Student: The target is a DUF2642 domain-containing protein from Paenibacillus albiflavus.

Target sequence: MLKRHVTLQQAAVDGKKLHIICKDRRTVIGVAERYEDGYVKIRHNDRVTYILFTDIDKIYNIKQKPY

Starting nanobody: QVQLVESGGGSVQAGGSLRLSCAASGNTSSIYILGWFRQAPGKEREGVAALLTRPRDTYYADSVKGRFTVSLDNAKNTVYLQMNSLKPEDTALYYCAAITRPGTFDLGNPNDYSYWGQGTQVTVSA

Predicted starting complex, target first:
Amino acid sequence: MLKRHVTLQQAAVDGKKLHIICKDRRTVIGVAERYEDGYVKIRHNDRVTYILFTDIDKIYNIKQKPY
Amino acid sequence: QVQLVESGGGSVQAGGSLRLSCAASGNTSSIYILGWFRQAPGKEREGVAALLTRPRDTYYADSVKGRFTVSLDNAKNTVYLQMNSLKPEDTALYYCAAITRPGTFDLGNPNDYSYWGQGTQVTVSA
């Protein structure tokens, strides 16, 4: 739990692209923009999803950005 | 359990401004998100803007960024949509909507919203 909080905070600061799988099997892939009050803000194309921390099952970094 | 009433719609020339209001009543402490949607004739209902109560944040569709501003008056349980630099393509029926369930939210998806107002018409003439 603590490690995941730090990971999400850093991802939002760095603007990392994440692949998040929720406990209900919803999949969200996008850029982390903010992590606050138990929510991570993910921008995917023209959409924004706020993911509740306790809904998260797995988190993966997507390391291979263009450039 | 939540009622939403929009007001402030009307007719305006392109380049003009309008401010819409959405008064919430009932179990307003259960509201996580207040959102604005719009629907033009022959088009799908689309998300315009939203205000999150926790975390406090705002969301805007790309088509309205820099022109529209959403704000909240807690004392009145009223959310406002200030619409500036209006264009004919902004002509639509504007709806207020609320999410009252906990969990993960796609702010532009009308299916995530549980309560809806009746809508207020905005008409922008060239």

All structures and binding effects here are computed, not measured.

Student: Numbering each chain sequentially, what does R to G at nanobody position 54 do? This CDR2 arginine rests against the target's D37.

Tutor: The swap is predicted to diminish binding. Glycine holds no lasting contact, and its neighbor P55 loses the target's D37 and Y39. The loop may become too flexible.

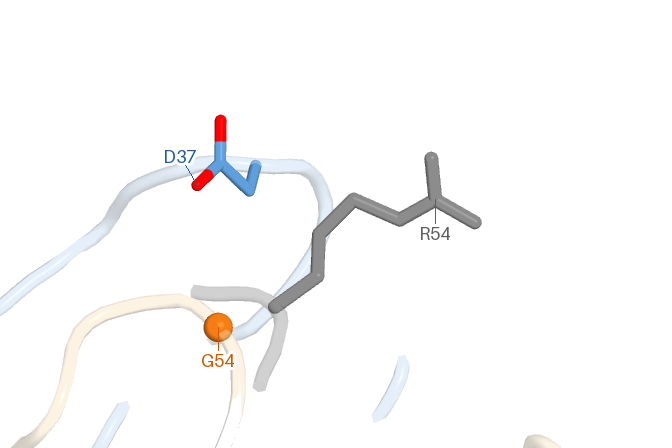
R to G at position 54 near target D37, with the old side chain gray, the new orange and target residues blue. Throughout, dashed lines are the polar contacts of just the one model drawn; some don't hold up in repeat predictions, and the text doesn't count them.

Student: What about T to M at position 104, in CDR3? Threonine touches the target's R26 and I51 and hydrogen-bonds to its D55 and L52 backbone.

Tutor: That ranks lower, and the model cannot place the binder reliably. Methionine lacks the hydroxyl and is probably too long for this spot.

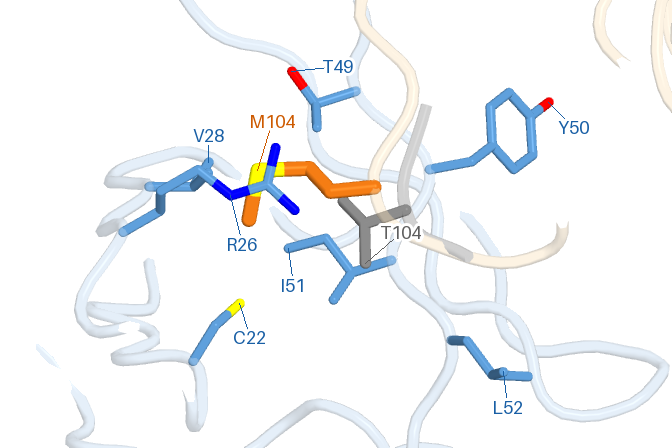
T to M at position 104, near target R26, I51 and L52.

Student: Take T to V at position 104, F to V at 105 and D to E at 106. F105 touches target Y39 and pairs backbones with target Y50, while D106 grazes target R47, V48 and T49.

Tutor: This design is superior by the score and becomes the parent sequence. V104 nestles among the target's C22, R26, I51 and D55, and V105 keeps the backbone pairing. E106 forms a salt bridge with target R47, plausibly through its longer reach, though no swap can be credited alone.

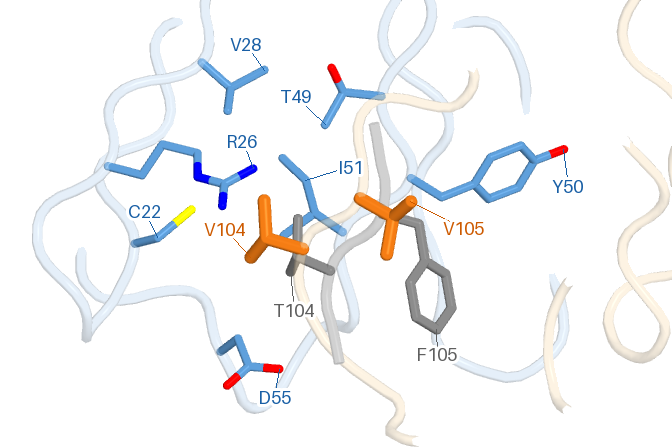
T to V at position 104 and F to V at 105, near target C22, R26, Y50 and I51.

Student: How about Y to I at position 32, R to G at 56 and E to D at 106? Y32, in CDR1, hydrogen-bonds to target Y39, the R56 backbone to target R34, and E106 bridges to target R47.

Tutor: It is far less likely to bind, by the model, with no dependable placement. Shortening the acid may break the bridge, but the other swaps could matter as much.

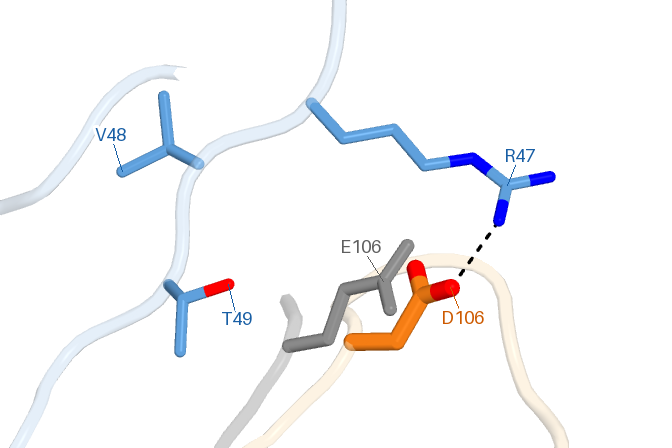
E to D at position 106, near target R47, V48 and T49.

Student: And Y to M at position 32, V to L at 104 and L to M at 107? Y32 meets target Y39, V104 sits by target C22 and I51, and L107 lies against target V48 and Y50.

Tutor: The design ranks far lower, and its pose is uncertain. Leucine may crowd position 104, as methionine seemed to, although it is not tested alone.

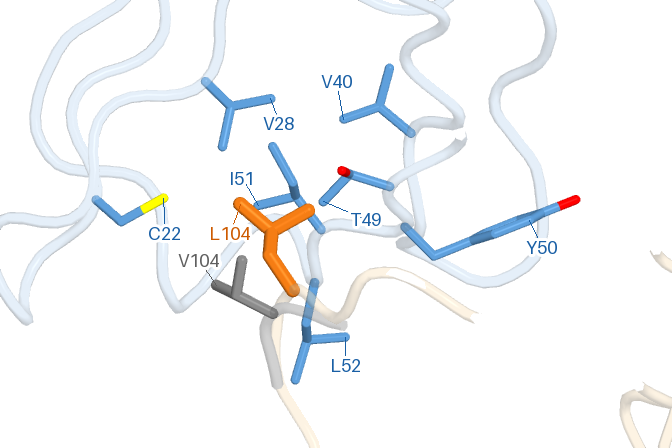
V to L at position 104, laid onto the earlier design's pose near target C22, V28 and I51.

Student: Consider Y to I at position 32, P to S at 102 and D to S at 112. Besides Y32 meeting target Y39, P102 brushes target Y39, L52 and D55, and D112 forms a salt bridge with target R26.

Tutor: These are predicted to diminish binding sharply, leaving no trustworthy pose. Losing a charge pair and proline's stiffness together could unsettle CDR3.

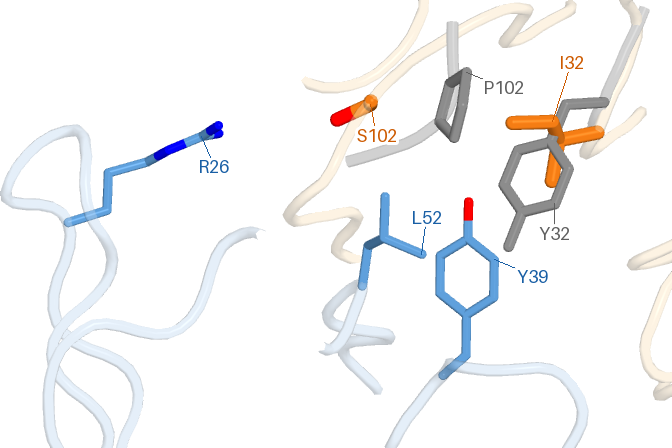
P to S at position 102 and Y to I at 32, near target R26, Y39 and L52.

Student: What of Y to H at position 32, L to V at 52 and P to V at 55? Y32 bonds to target Y39, the binder's L52 touches target Y50, and P55 spans target E36, D37, Y39 and Y50.

Tutor: The result is far inferior by the score. H32 touches Y39 without the hydrogen bond, V52 still reaches Y50, and V55 retains only E36. Thinner contact around the target's tyrosines may outweigh a new salt bridge from R54 to target D37.

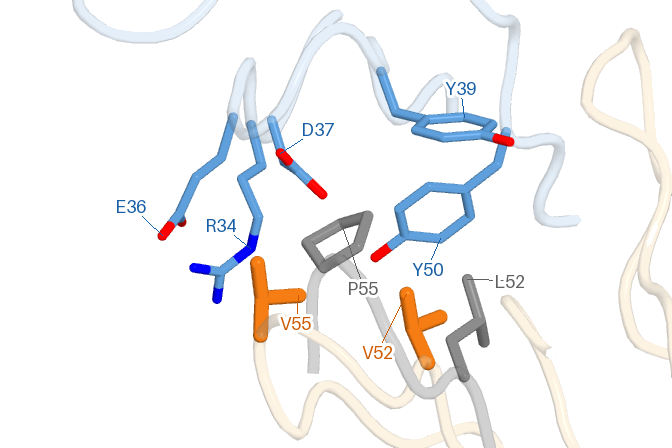
P to V at position 55 and L to V at 52, near target E36, Y39 and Y50.

Student: Suppose we take R to N at position 54, Y to V at 59 and G to E at 103. R54 touches target D37, Y59 touches target V48, and G103 pairs backbones with target L52.

Tutor: That ranks much lower, without a credible placement. Glutamate might crowd the backbone pairing and repel target D55, but the CDR2 swaps cloud the cause.

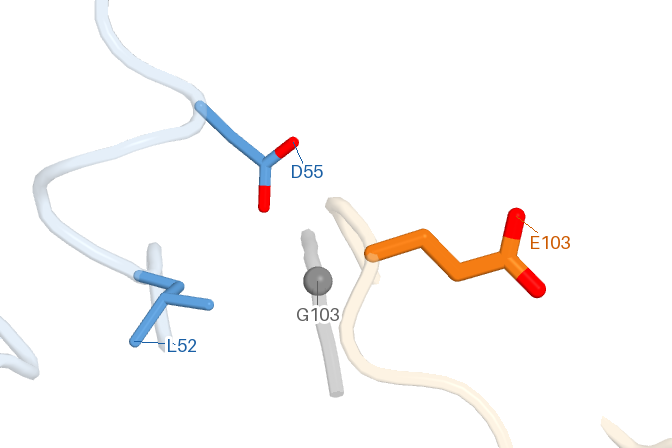
G to E at position 103, laid onto the earlier design's pose near target L52 and D55.

Student: What about P to V at position 55, Y to W at 59 and L to I at 107? P55 spans the target's E36, D37, Y39 and Y50, Y59 touches its V48, and L107 its V48 and Y50.

Tutor: Predicted binding is about unchanged, so the parent sequence stays. V55 again keeps only E36, W59 adds a hydrogen bond to the target's D46 backbone, and I107 preserves leucine's contacts. Gains and losses may cancel, and valine at 55 alone seems unlikely to explain the earlier large drop.

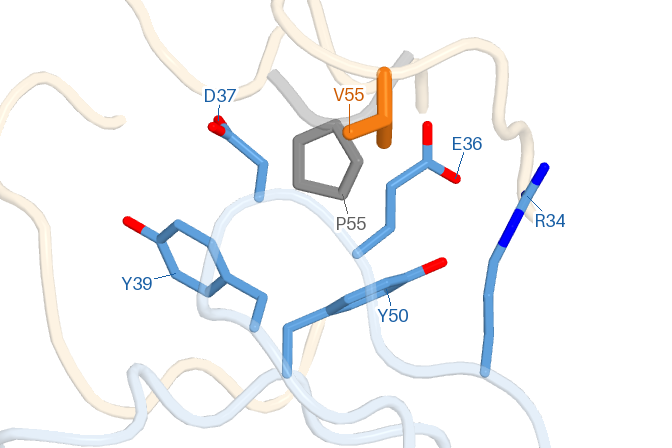
P to V at position 55, near target E36, D37, Y39 and Y50.

Student: And Y to D at position 59, P to L at 102 and V to Q at 104? Y59 meets target V48, P102 skims target Y39, and V104 sits by target C22 and I51.

Tutor: By the model, this is much less likely to bind. D59 gains salt bridges to target K41 and R43 but nears the like-charged target E33, and L102 touches target Y39. Q104 leaves C22 and I51, and D112 loses its bridge to target R26, suggesting a displaced CDR3.

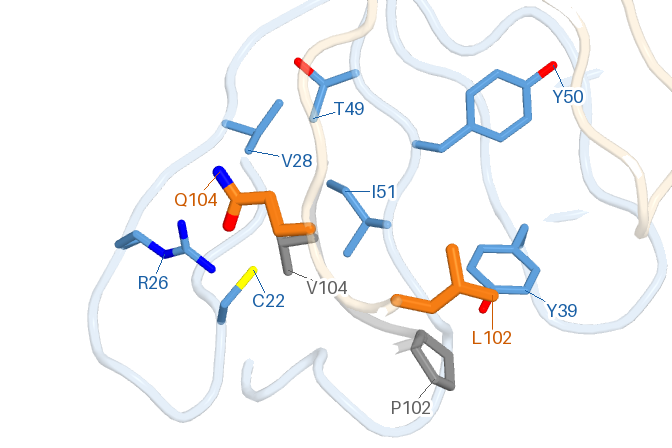
V to Q at position 104 and P to L at 102, near target C22, R26, Y39 and I51.

Student: What does V to F at position 105 do alone? Valine only pairs backbones with target Y50.

Tutor: It is predicted to boost binding, giving a new parent sequence. The pairing persists and the ring regains target Y39, probably a favorable aromatic contact. The earlier triple swap therefore seems to have gained despite V105.

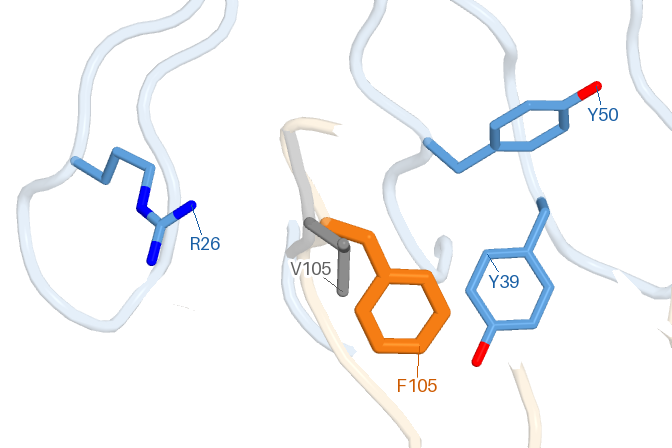
V to F at position 105, near target Y39 and Y50.

Student: How about R to W at position 56, D to M at 57 and L to V at 107? The R56 backbone bonds to target R34, D57 bridges to target R34 and K41 and hydrogen-bonds to target Y50, and L107 touches target V48 and Y50.

Tutor: The design falls far lower in rank, with no reliable pose. Methionine cannot supply those salt bridges, a plausible cause, though it is not isolated.

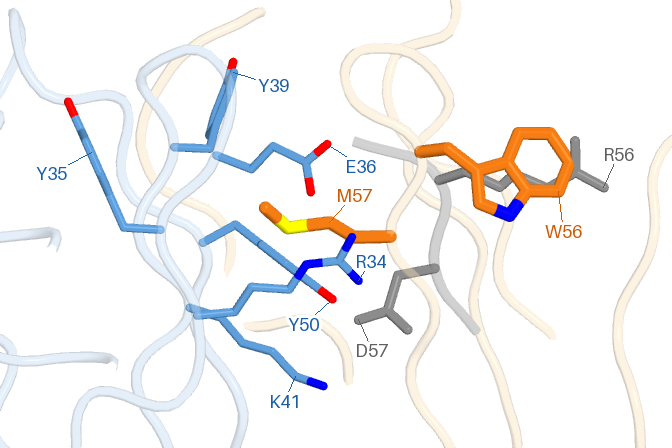
D to M at position 57 and R to W at 56, near target R34, K41 and Y50.

Student: And F to K at position 105, where the ring meets target Y39?

Tutor: Lysine is inferior by the score. Backbone pairing with target Y50 survives, but the Y39 contact goes, which probably accounts for the cost.

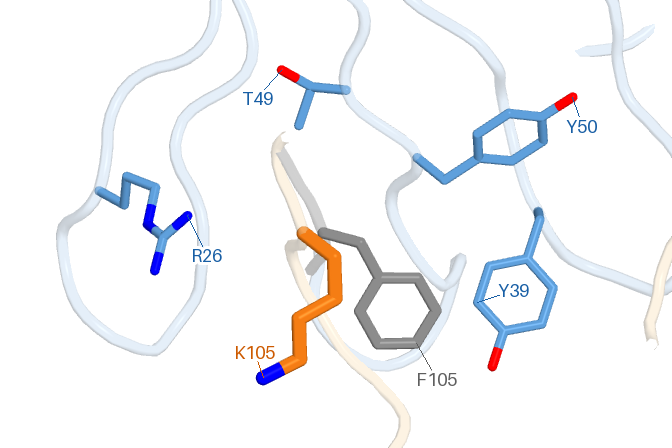
F to K at position 105, near target R26, Y39 and Y50.

Student: What about G to D at position 103? Glycine's backbone hydrogen-bonds to target Y39 and L52.

Tutor: This is predicted to diminish binding greatly, and the placement becomes uncertain. As with glutamate, there may be no room for a side chain, or the charge may repel target D55.

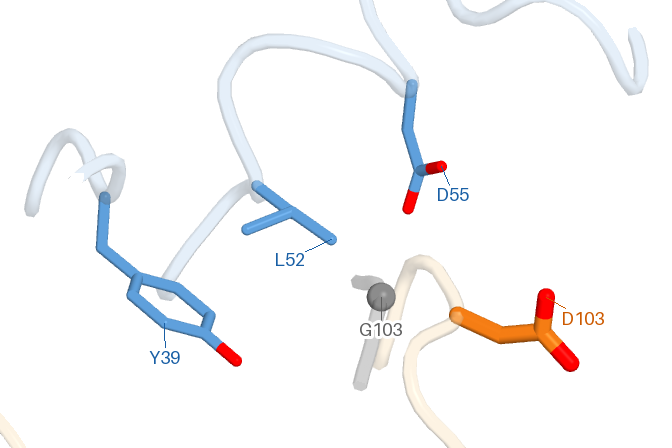
G to D at position 103, near target Y39, L52 and D55.

Student: And F to L at position 105, replacing the ring against target Y39?

Tutor: Leucine ranks far lower. It keeps the backbone pairing but misses Y39, and P55 loses target Y50. Hydrophobicity alone seems insufficient, though the contacts do not fully explain so large a drop.

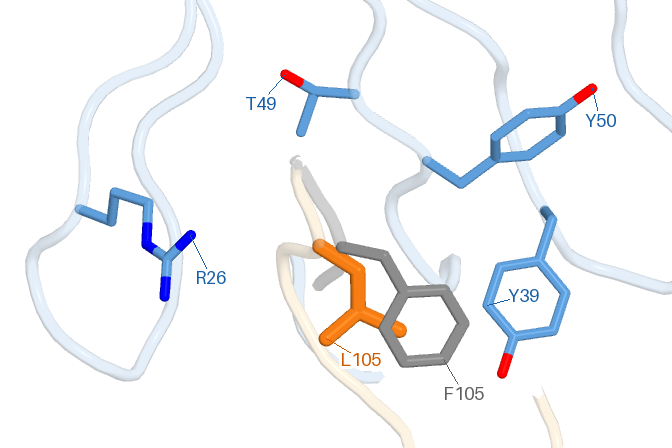
F to L at position 105, near target Y39 and Y50.

Student: Take Y to L at position 32, V to T at 104 and F to V at 105. Y32 now only grazes target Y39, F105 touches it, and V104 contacts target C22, R26 and I51.

Tutor: The model finds this more likely to bind, so it becomes the parent sequence. L32 has no lasting contact and V105 keeps just its backbone pairing, while T104 recovers hydrogen bonds to the target's D55 and L52 backbone. Those may offset the lost ring, but the swaps cannot be separated.

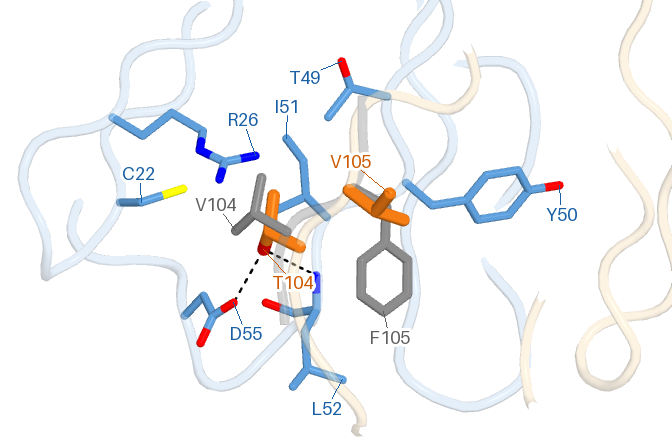
V to T at position 104 and F to V at 105, near target I51, L52, Y50 and D55.

Student: Which design is best overall?

Tutor: That one. It ranks far above the start, with a confidently predicted interface, and carries Y to L at position 32, F to V at 105 and D to E at 106.

Final sequence: QVQLVESGGGSVQAGGSLRLSCAASGNTSSILILGWFRQAPGKEREGVAALLTRPRDTYYADSVKGRFTVSLDNAKNTVYLQMNSLKPEDTALYYCAAITRPGTVELGNPNDYSYWGQGTQVTVSA

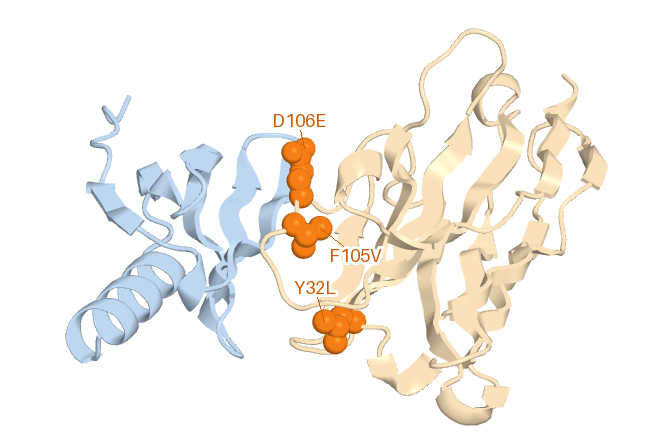
The final complex, target pale blue and binder pale orange, with side chains that differ from the start as orange spheres.

Student: So what does this target want?

Tutor: The predictions favor a CDR3 running along the target's strand, with the backbones of binder positions 105 and 107 bonded to target Y50 and V48. They favor glycine at 103, a small branched threonine or valine at 104, and leucine or perhaps isoleucine at 107. At 105, phenylalanine wins the single comparisons, yet valine serves in the best combination.

The best design also sets acids against the target's positive charges: D57 with R34 and K41, E106 with R47, and D112 with R26, though none is tested alone. In CDR2, R54 and P55 cover the area around target D37. The predictions argue against acids at 103, longer side chains at 104, lysine or leucine at 105, and glycine at 54.